Scientist: One lysine on the target draws salt bridges from three binder residues at once. It belongs to a Cytophagales protein containing a type I restriction enzyme R protein N-terminal domain.

The target sequence is: MQTLNLPSYECRISQKEEGDFIFDFIRKKFILLTPEEWVRQHLVNYLHKDLGYPKGLIKIETGVTYNARMKRSDVVIYNNEGNPHILVECKAPTVKINQSTLEQAAMYNRTLKAPIILLSNGLVHYTFKLDEDGQLINLSEIPKFEHKKR

The starting minibinder is: DEELYRRMSPEQQAQYDEAQRIIKAIERLDDEAERNGLPGASPELQYAFFMAMFRAVFLKLQALQ

Predicted complex (target, then binder):
Amino acid sequence: MQTLNLPSYECRISQKEEGDFIFDFIRKKFILLTPEEWVRQHLVNYLHKDLGYPKGLIKIETGVTYNARMKRSDVVIYNNEGNPHILVECKAPTVKINQSTLEQAAMYNRTLKAPIILLSNGLVHYTFKLDEDGQLINLSEIPKFEHKKR
Amino acid sequence: DEELYRRMSPEQQAQYDEAQRIIKAIERLDDEAERNGLPGASPELQYAFFMAMFRAVFLKLQALQ
């Protein structure tokens, strides 16, 4: 698989006649390894291991749509109150992040209402938030998990 | 797309058109570089590209309201 701009980790790969499978530690099962799934697994590992997001707050949802023309597997990070916090959209490394990509994520997020959107093809990562007026604001980095101990 | 553009004010249309010019110019440079095996856009151009995309998407979302 292609080298990503994300930390390497020890991936569990199972080779079968129908193709390679990668272990998904969130869904706790082997998933068909595609270029997009390669990105998703590495990004989720980075979010959890390097940025501190607890596994219990990371959900991978398949088939979520806001209308009949949109279907996708999404990564959604929730806050401690159980509300969506970050919508994560993963693309294969060969897919350029463009206006259509941003538009689709922003349209879906009108339903999900996560305050932060992260778009990634594993090579380039864009993080942005929506202000109260719906304007997109670029964030220079993916925020670390804010652990509230007090 | 044409429907949303018509819903924009003349000022919004001008902003959208400028954003589209920037997007297309950078896309053309990036495609030409890729075809010739040259490095991609500089960090400054990448930033300008995404700011133009943010503007274009914002204007379209406003027109949907």
């Amino acid at each position: 698989m292609q080298t990503l701009n994300l930390p390497s980790y020890e991936c569990r790969i199972s080779q079968k006649e129908e193709g390679d499978f990668i272990f998904d530690f969130i869904r706790k099962k082997f998933i068909l390894l595609t270029p997009e799934e390669w990105v998703r697994q590495h990004l989720v590992n980075y979010l959890h291991k390097d940025l501190g997001y607890p596994k219990g707050l990371i959900k991978i949802e398949t088939g979520v749509t806001y209308n009949a023309r949109m279907k996708r597997s999404d990564v959604v990070i929730y806050n401690n109150e159980g509300n969506p916090h970050i919508l994560v959209e993963c693309k294969a490394p060969t897919v350029k992040i463009n206006q259509s990509t941003l538009e689709q994520a922003a349209m879906y997020n009108r339903t999900l209402k996560a305050p932060i959107i992260l778009l990634s093809n594993g090579l380039v990562h864009y993080t942005f938030k929506l202000d109260e007026d719906g304007q997109l604001i670029n964030l220079s980095e993916i925020p670390k998990f804010e652990h509230k101990k007090r | 797309d044409e429907e949303l553009y018509r819903r924009m004010s003349p000022e919004q249309q001008a902003q959208y058109d400028e954003a589209q010019r920037i997007i297309k110019a950078i896309e053309r440079l990036d495609d030409e570089a890729e075809r010739n095996g040259l490095p991609g856009a500089s960090p400054e151009l990448q930033y300008a590209f995404f700011m133009a995309m943010f503007r274009a998407v914002f204007l379209k979302l406003q027109a949907l309201q």

Colleague: Every structure and binding outcome here is a computational estimate, and none has been measured. The binder has 65 residues, so any higher number belongs to the target. That lysine is Lys96, met by Asp30, Asp31 and Glu34 of the binder's second helix. The third helix lies across a target helix and neighbouring strands. Each trial is compared with the best design so far, the reference.

Scientist: What is the predicted effect of Phe49→Arg with Phe58→Gln?

Colleague: Improvement, and a large one. Both sit on the third helix. Phe49 only grazes the target's Ile97, whereas arginine hydrogen-bonds to its backbone. Phe58 rests on Gly134 and Gln135, whereas glutamine lies against Leu136 and bonds to its backbone. Elsewhere, Tyr16 gains a hydrogen bond to Gln99, and Glu34 loses its salt bridge. Polar partners probably suit these exposed backbone groups, but neither mutation can take sole credit. Both enter the reference.

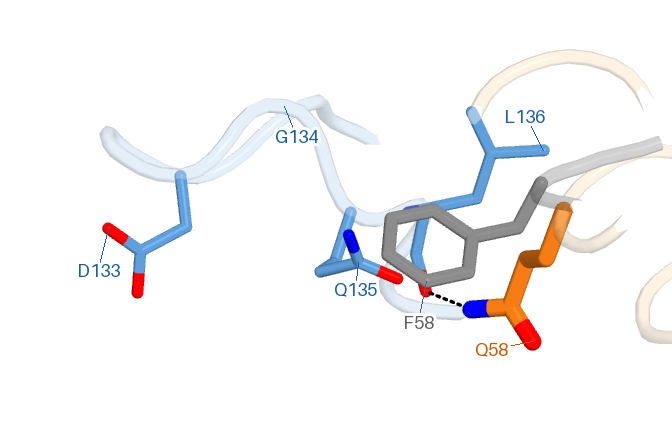
Phe58→Gln, with the old side chain gray, the new one orange, and target residues Asp133, Gly134, Gln135 and Leu136 blue. Throughout, dashed lines are the polar contacts of just the one model drawn; the text goes by what most predictions agree on, which may be fewer bonds.

Scientist: Does Val57→Leu favour or disfavour binding?

Colleague: It is predicted to do neither. Val57, on the third helix, sits against the target's Leu102, Glu103 and Leu136. Leucine keeps those contacts and reaches Ala106, while Tyr16 loses its bond to Gln99. This largely nonpolar patch seems to accept either side chain. Valine stays.

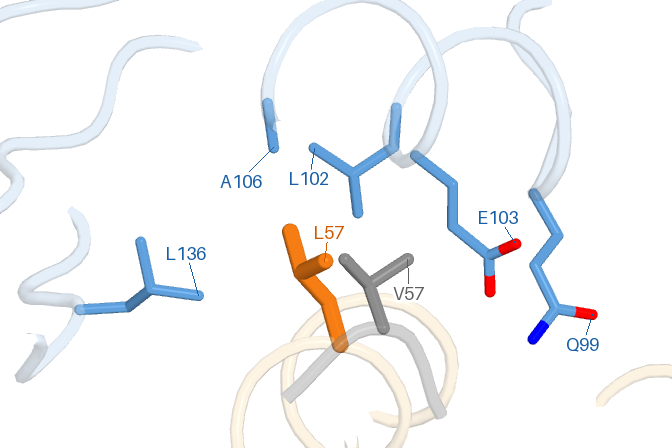
Val57→Leu beside target residues Leu102, Glu103, Ala106 and Leu136.

Scientist: Is the Gln58→Ser variant a stronger binder?

Colleague: Yes, it is predicted to be stronger. Serine keeps the hydrogen bond to the target's Leu136 backbone but nestles against Gln135. Glu34 regains its salt bridge, while Phe54 loses touch with Ile137 and Leu61 with Leu136. A shorter side chain may make the same bond with less flexibility to give up. Ser58 joins the reference.

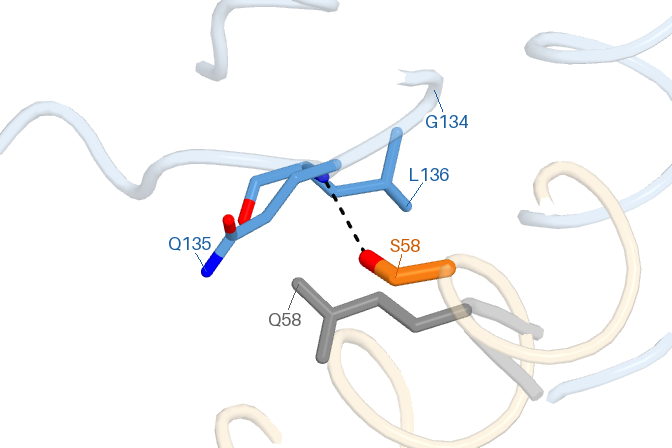
Gln58→Ser beside target residues Gly134, Gln135 and Leu136.

Scientist: Judge Ala56→Ile with Leu64→Glu: does binding drop?

Colleague: Yes, predicted binding drops sharply. Isoleucine presses on the target's Gln99, which alanine hardly reaches, and Gln20 loses its hydrogen bond to that residue. Near the third helix's end, glutamate trades leucine's packing against Met107 and Arg110 for a salt bridge with Arg110. Crowding, lost nonpolar contact or both could be responsible. Neither mutation is kept.

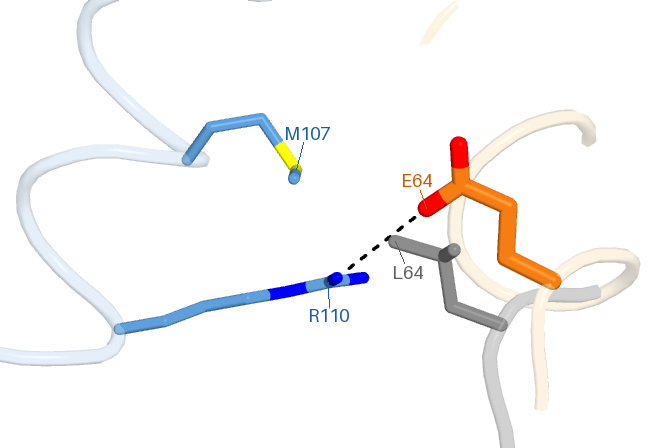
Leu64→Glu beside target residues Met107 and Arg110.

Scientist: Could Phe54→Asp change the binder's grip?

Colleague: Yes, the modelled grip loosens. From the third helix, Phe54 spans the target's Leu102, Phe128, Leu136 and Asn138. Aspartate reaches only Phe128 and Leu136, and probably pays for placing a charge against greasy side chains that cannot replace its surrounding water. Phenylalanine stays.

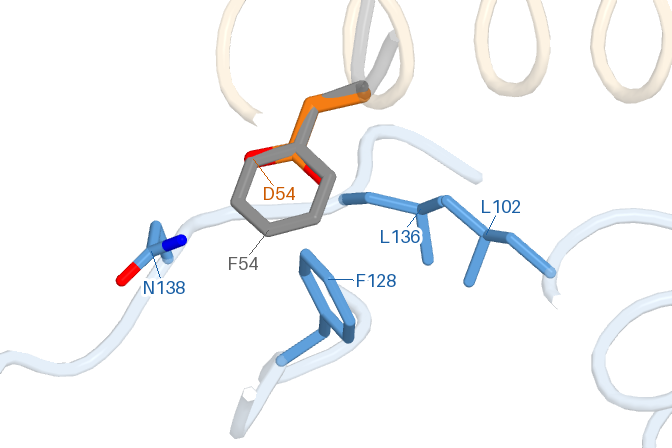
Phe54→Asp among target residues Leu102, Phe128, Leu136 and Asn138.

Scientist: Would Leu64→Ile make the binder better?

Colleague: Probably not; predicted binding looks unchanged. Isoleucine holds on to the target's Met107 but gives up leucine's contact with Arg110. That suggests covering the methionine is the more useful job here. The reference keeps leucine.

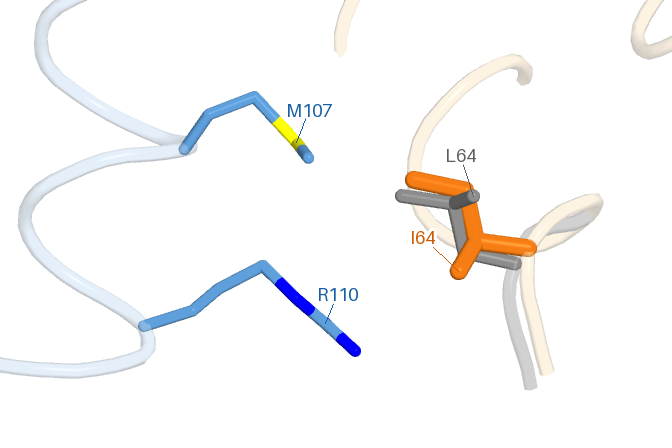
Leu64→Ile beside target residues Met107 and Arg110.

Scientist: Give me a verdict on the predicted effect of Tyr47→Gln with Phe54→Lys.

Colleague: Decline. Tyr47, on the third helix, only brushes the target's Asn138, and glutamine makes no lasting contact. Lys54 still lies along Phe128, Leu136 and Asn138 but loses Leu102. As with aspartate, a charge in this nonpolar patch is a plausible cause, though the pairing leaves that unproven. Neither is carried forward.

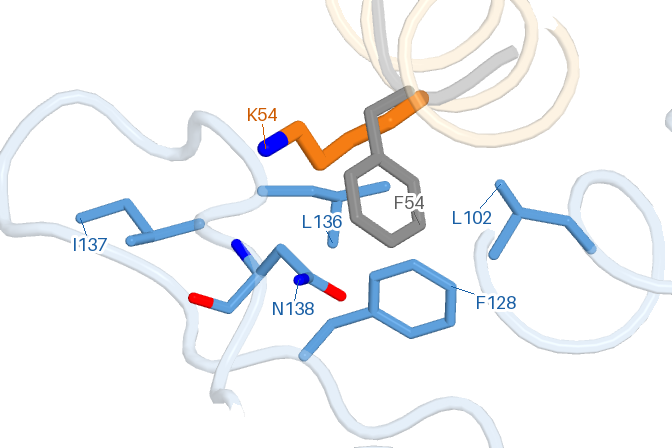
Phe54→Lys among target residues Leu102, Phe128, Leu136 and Asn138.

Scientist: Does Val57→Ile work for or against binding?

Colleague: Strongly against, in the predictions. Isoleucine retains valine's contacts with the target's Leu102, Glu103 and Leu136 and adds Gln99, so the contacts alone don't explain it. Since leucine is tolerated, shape may matter more than size: isoleucine branches next to the backbone and has fewer ways to place its extra carbon. Valine stays.

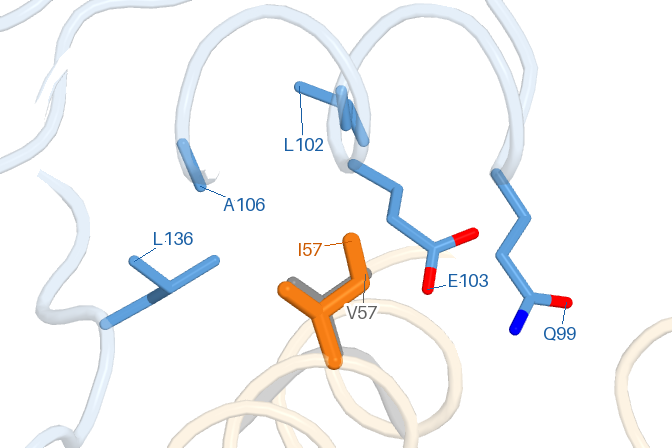
Val57→Ile among target residues Gln99, Leu102, Glu103 and Leu136.

Scientist: Does Arg49→Thr give a stronger binder?

Colleague: No, it is predicted to be weaker. Arginine's hydrogen bond to the target's Ile97 backbone disappears, and threonine finds no stable contact, probably because it is too short to reach that loop. The bridge from Glu34 to neighbouring Lys96 goes too. Arginine remains.

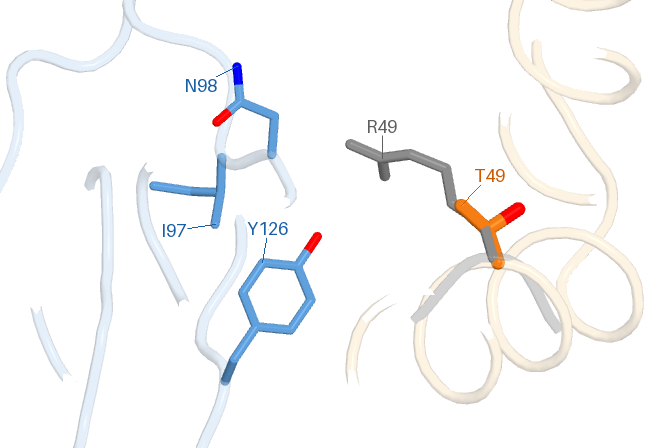
Arg49→Thr near target residues Ile97, Asn98 and Tyr126.

Scientist: And with Met53→Tyr, does binding drop?

Colleague: No, computed binding holds steady. At this third-helix position, tyrosine covers the target's Asn98, Gln99 and Leu102 just as methionine does. Arg49 loses its backbone bond and Val57 its contact with Leu102, so those interactions appear dispensable in some settings. The reference keeps methionine.

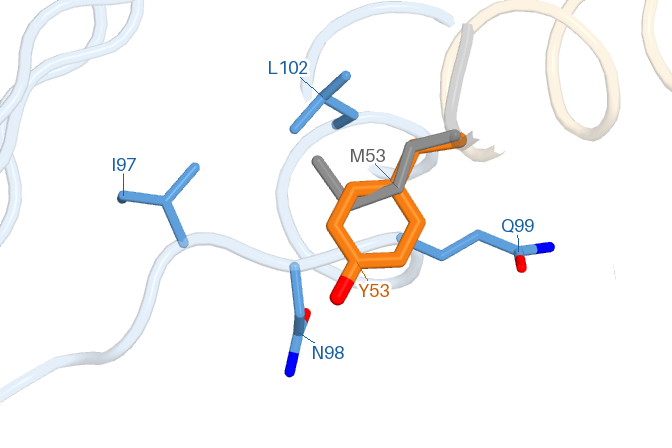
Met53→Tyr beside target residues Ile97, Asn98, Gln99 and Leu102.

Scientist: Could Phe50→Ile cost the binder some grip?

Colleague: No, the predicted grip stays as before. Both side chains reach from the third helix to the target's Tyr126, so that contact apparently needs no aromatic ring on the binder's side. The reference is unchanged.

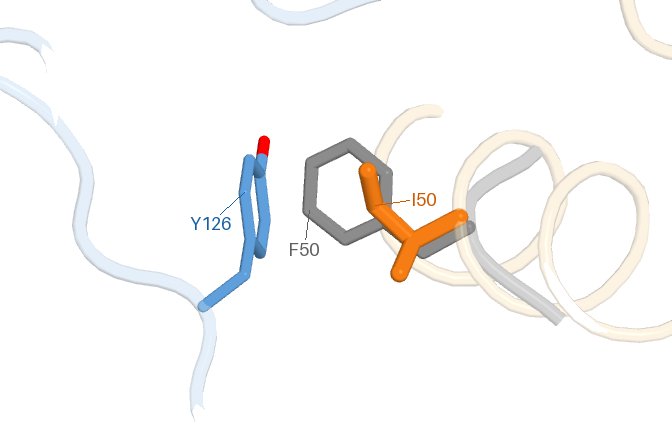
Phe50→Ile beside target residue Tyr126.

Scientist: Would Val57→Ser improve the binder?

Colleague: Probably not; predicted binding looks far worse. Serine still touches the target's Leu102 and Glu103, even hydrogen-bonding to the glutamate, but it loses Leu136. The new bond seems poor compensation for removing nonpolar bulk between two leucines. Valine stays.

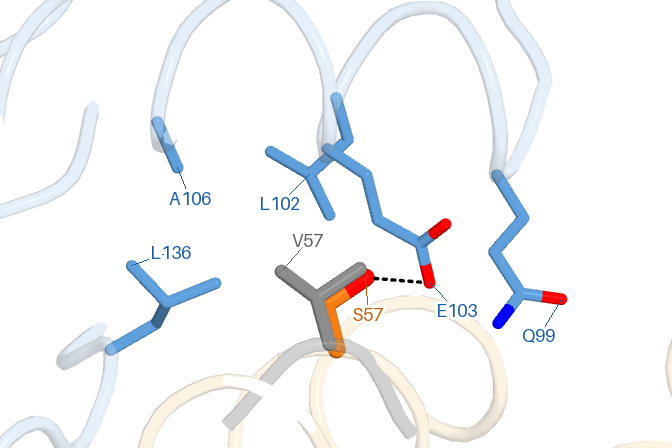
Val57→Ser among target residues Leu102, Glu103 and Leu136.

Scientist: Sum up the prediction for Phe54→Val with Ala56→Leu.

Colleague: Decline. Valine keeps the target's Phe128 and Leu136 but falls short of Leu102 and Asn138. Leucine leans on Gln99, and Gln20 loses its bond there, as in the trial containing Ile56. The links from Glu34 to Lys96 and Arg49 to Ile97 also vanish. Too little bulk at 54 or too much at 56 could explain it. Neither is kept.

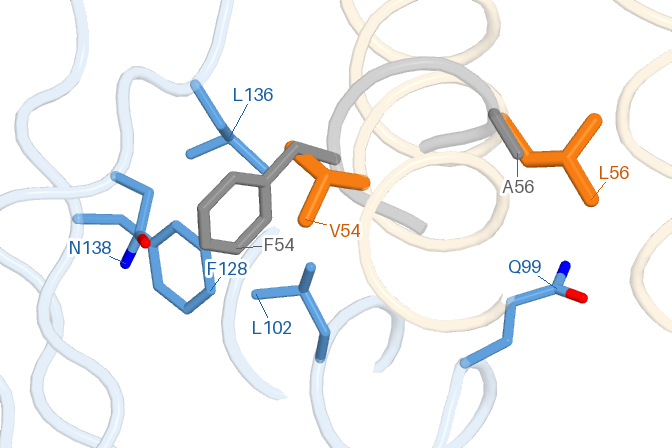
Phe54→Val and Ala56→Leu with target residues Gln99, Leu102, Phe128, Leu136 and Asn138.

Scientist: Is Met53→Phe favourable or unfavourable for binding?

Colleague: It is predicted to be very unfavourable. Phenylalanine keeps the target's Asn98 and Gln99 but loses Leu102, while Glu34's salt bridge and Arg49's backbone bond both break. Tyrosine is tolerated and also costs that backbone bond, so neither the ring nor that loss is explanation enough. Contact with Leu102, which methionine and tyrosine share, may be the difference. Methionine stays.

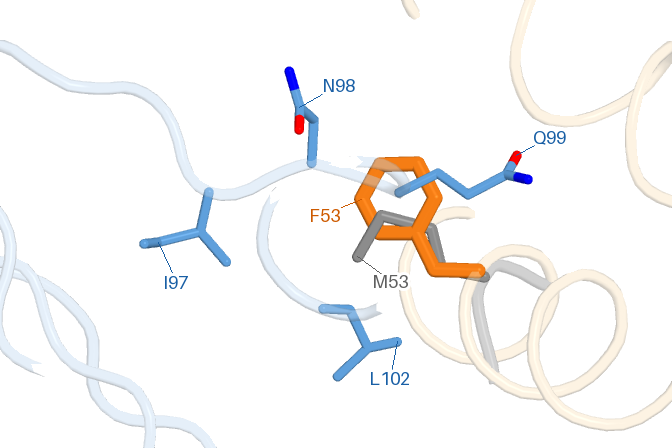
Met53→Phe beside target residues Ile97, Asn98, Gln99 and Leu102.

Scientist: Is the Ser58→Leu variant stronger?

Colleague: No, it is modelled as a weaker binder. Leucine's side chain cannot replace serine's hydrogen bond to the target's Leu136 backbone, and it only skims Gly134 and Gln135. This stretch of strand seems to prefer a polar partner, consistent with the serine and glutamine variants. Serine remains.

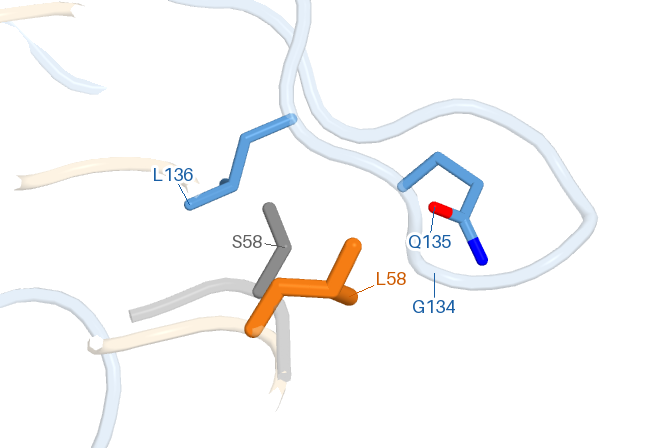
Ser58→Leu beside target residues Gly134, Gln135 and Leu136.

Scientist: Judge Phe50→Leu: does binding fall?

Colleague: No, predicted binding climbs. Leucine rests on the target's Tyr126, as phenylalanine and isoleucine do, and Val57 loses contact with Leu102, so the contacts don't explain the gain. Leucine generally suits helices better than either, which might contribute. Leu50 enters the reference.

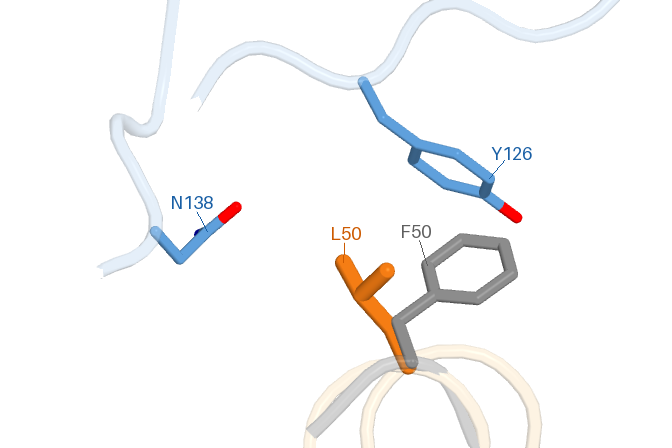
Phe50→Leu near target residues Tyr126 and Asn138.

Scientist: Could Gln65→Asn alter the grip?

Colleague: No, it is expected to stay the same. The binder's terminal glutamine only flicks against the target's Glu132, Asp133 and Gly134, and the shorter asparagine has no persistent contact. There seems to be little to lose. Glutamine stays.

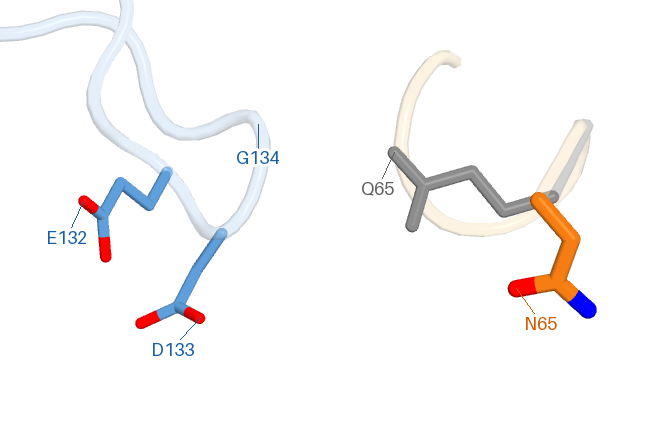
Gln65→Asn near target residues Glu132, Asp133 and Gly134.

Scientist: Would Asp31→Glu make a better binder?

Colleague: Probably not; computed binding looks unchanged. Aspartate bridges from the second helix to the target's Lys96, while glutamate, despite the same charge, settles on no partner. Glu34 still pairs with the lysine, which may cushion the loss. Aspartate stays.

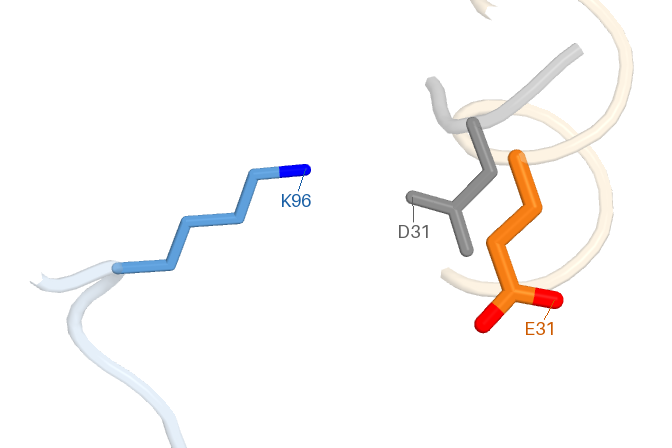
Asp31→Glu near target residue Lys96.

Scientist: Which design comes out best overall?

Colleague: The one carrying Phe49→Arg, Phe50→Leu and Phe58→Ser relative to the start. It is predicted to bind far better than the starting design, and its interface is modelled with confidence.

Its sequence is: DEELYRRMSPEQQAQYDEAQRIIKAIERLDDEAERNGLPGASPELQYARLMAMFRAVSLKLQALQ

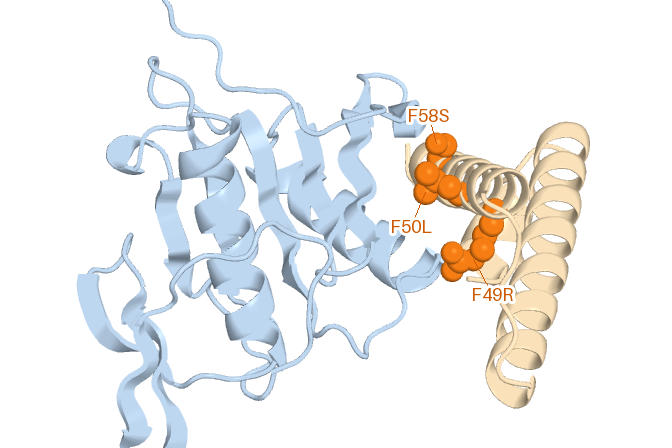
The final complex, with the target pale blue, the binder pale orange, and the changed side chains Arg49, Leu50 and Ser58 as orange spheres.

Scientist: So what does this target want from a binder?

Colleague: The predictions favour a helix with a nonpolar centre and polar edges. At the centre, Phe54 spans the target's Leu102, Phe128 and Leu136, position 53 takes methionine or tyrosine against Leu102, and position 57 takes valine or leucine. Leucine is the best residue tried at 50, facing Tyr126, while Leu61 and Leu64 cover Met107.

At the edges, they favour hydrogen bonds to the target's backbone, from a long arginine at 49 to Ile97 and a small serine at 58 to Leu136. Tyr16 and Gln20 bond to Gln99, Lys60 pairs with Glu103, and acidic residues meet Lys96.

They argue against charge at 54, serine or isoleucine at 57, phenylalanine at 53, threonine at 49 and leucine at 58. Bulk at 56, valine at 54 and glutamate at 64 are also suspect, though each appears only alongside another mutation.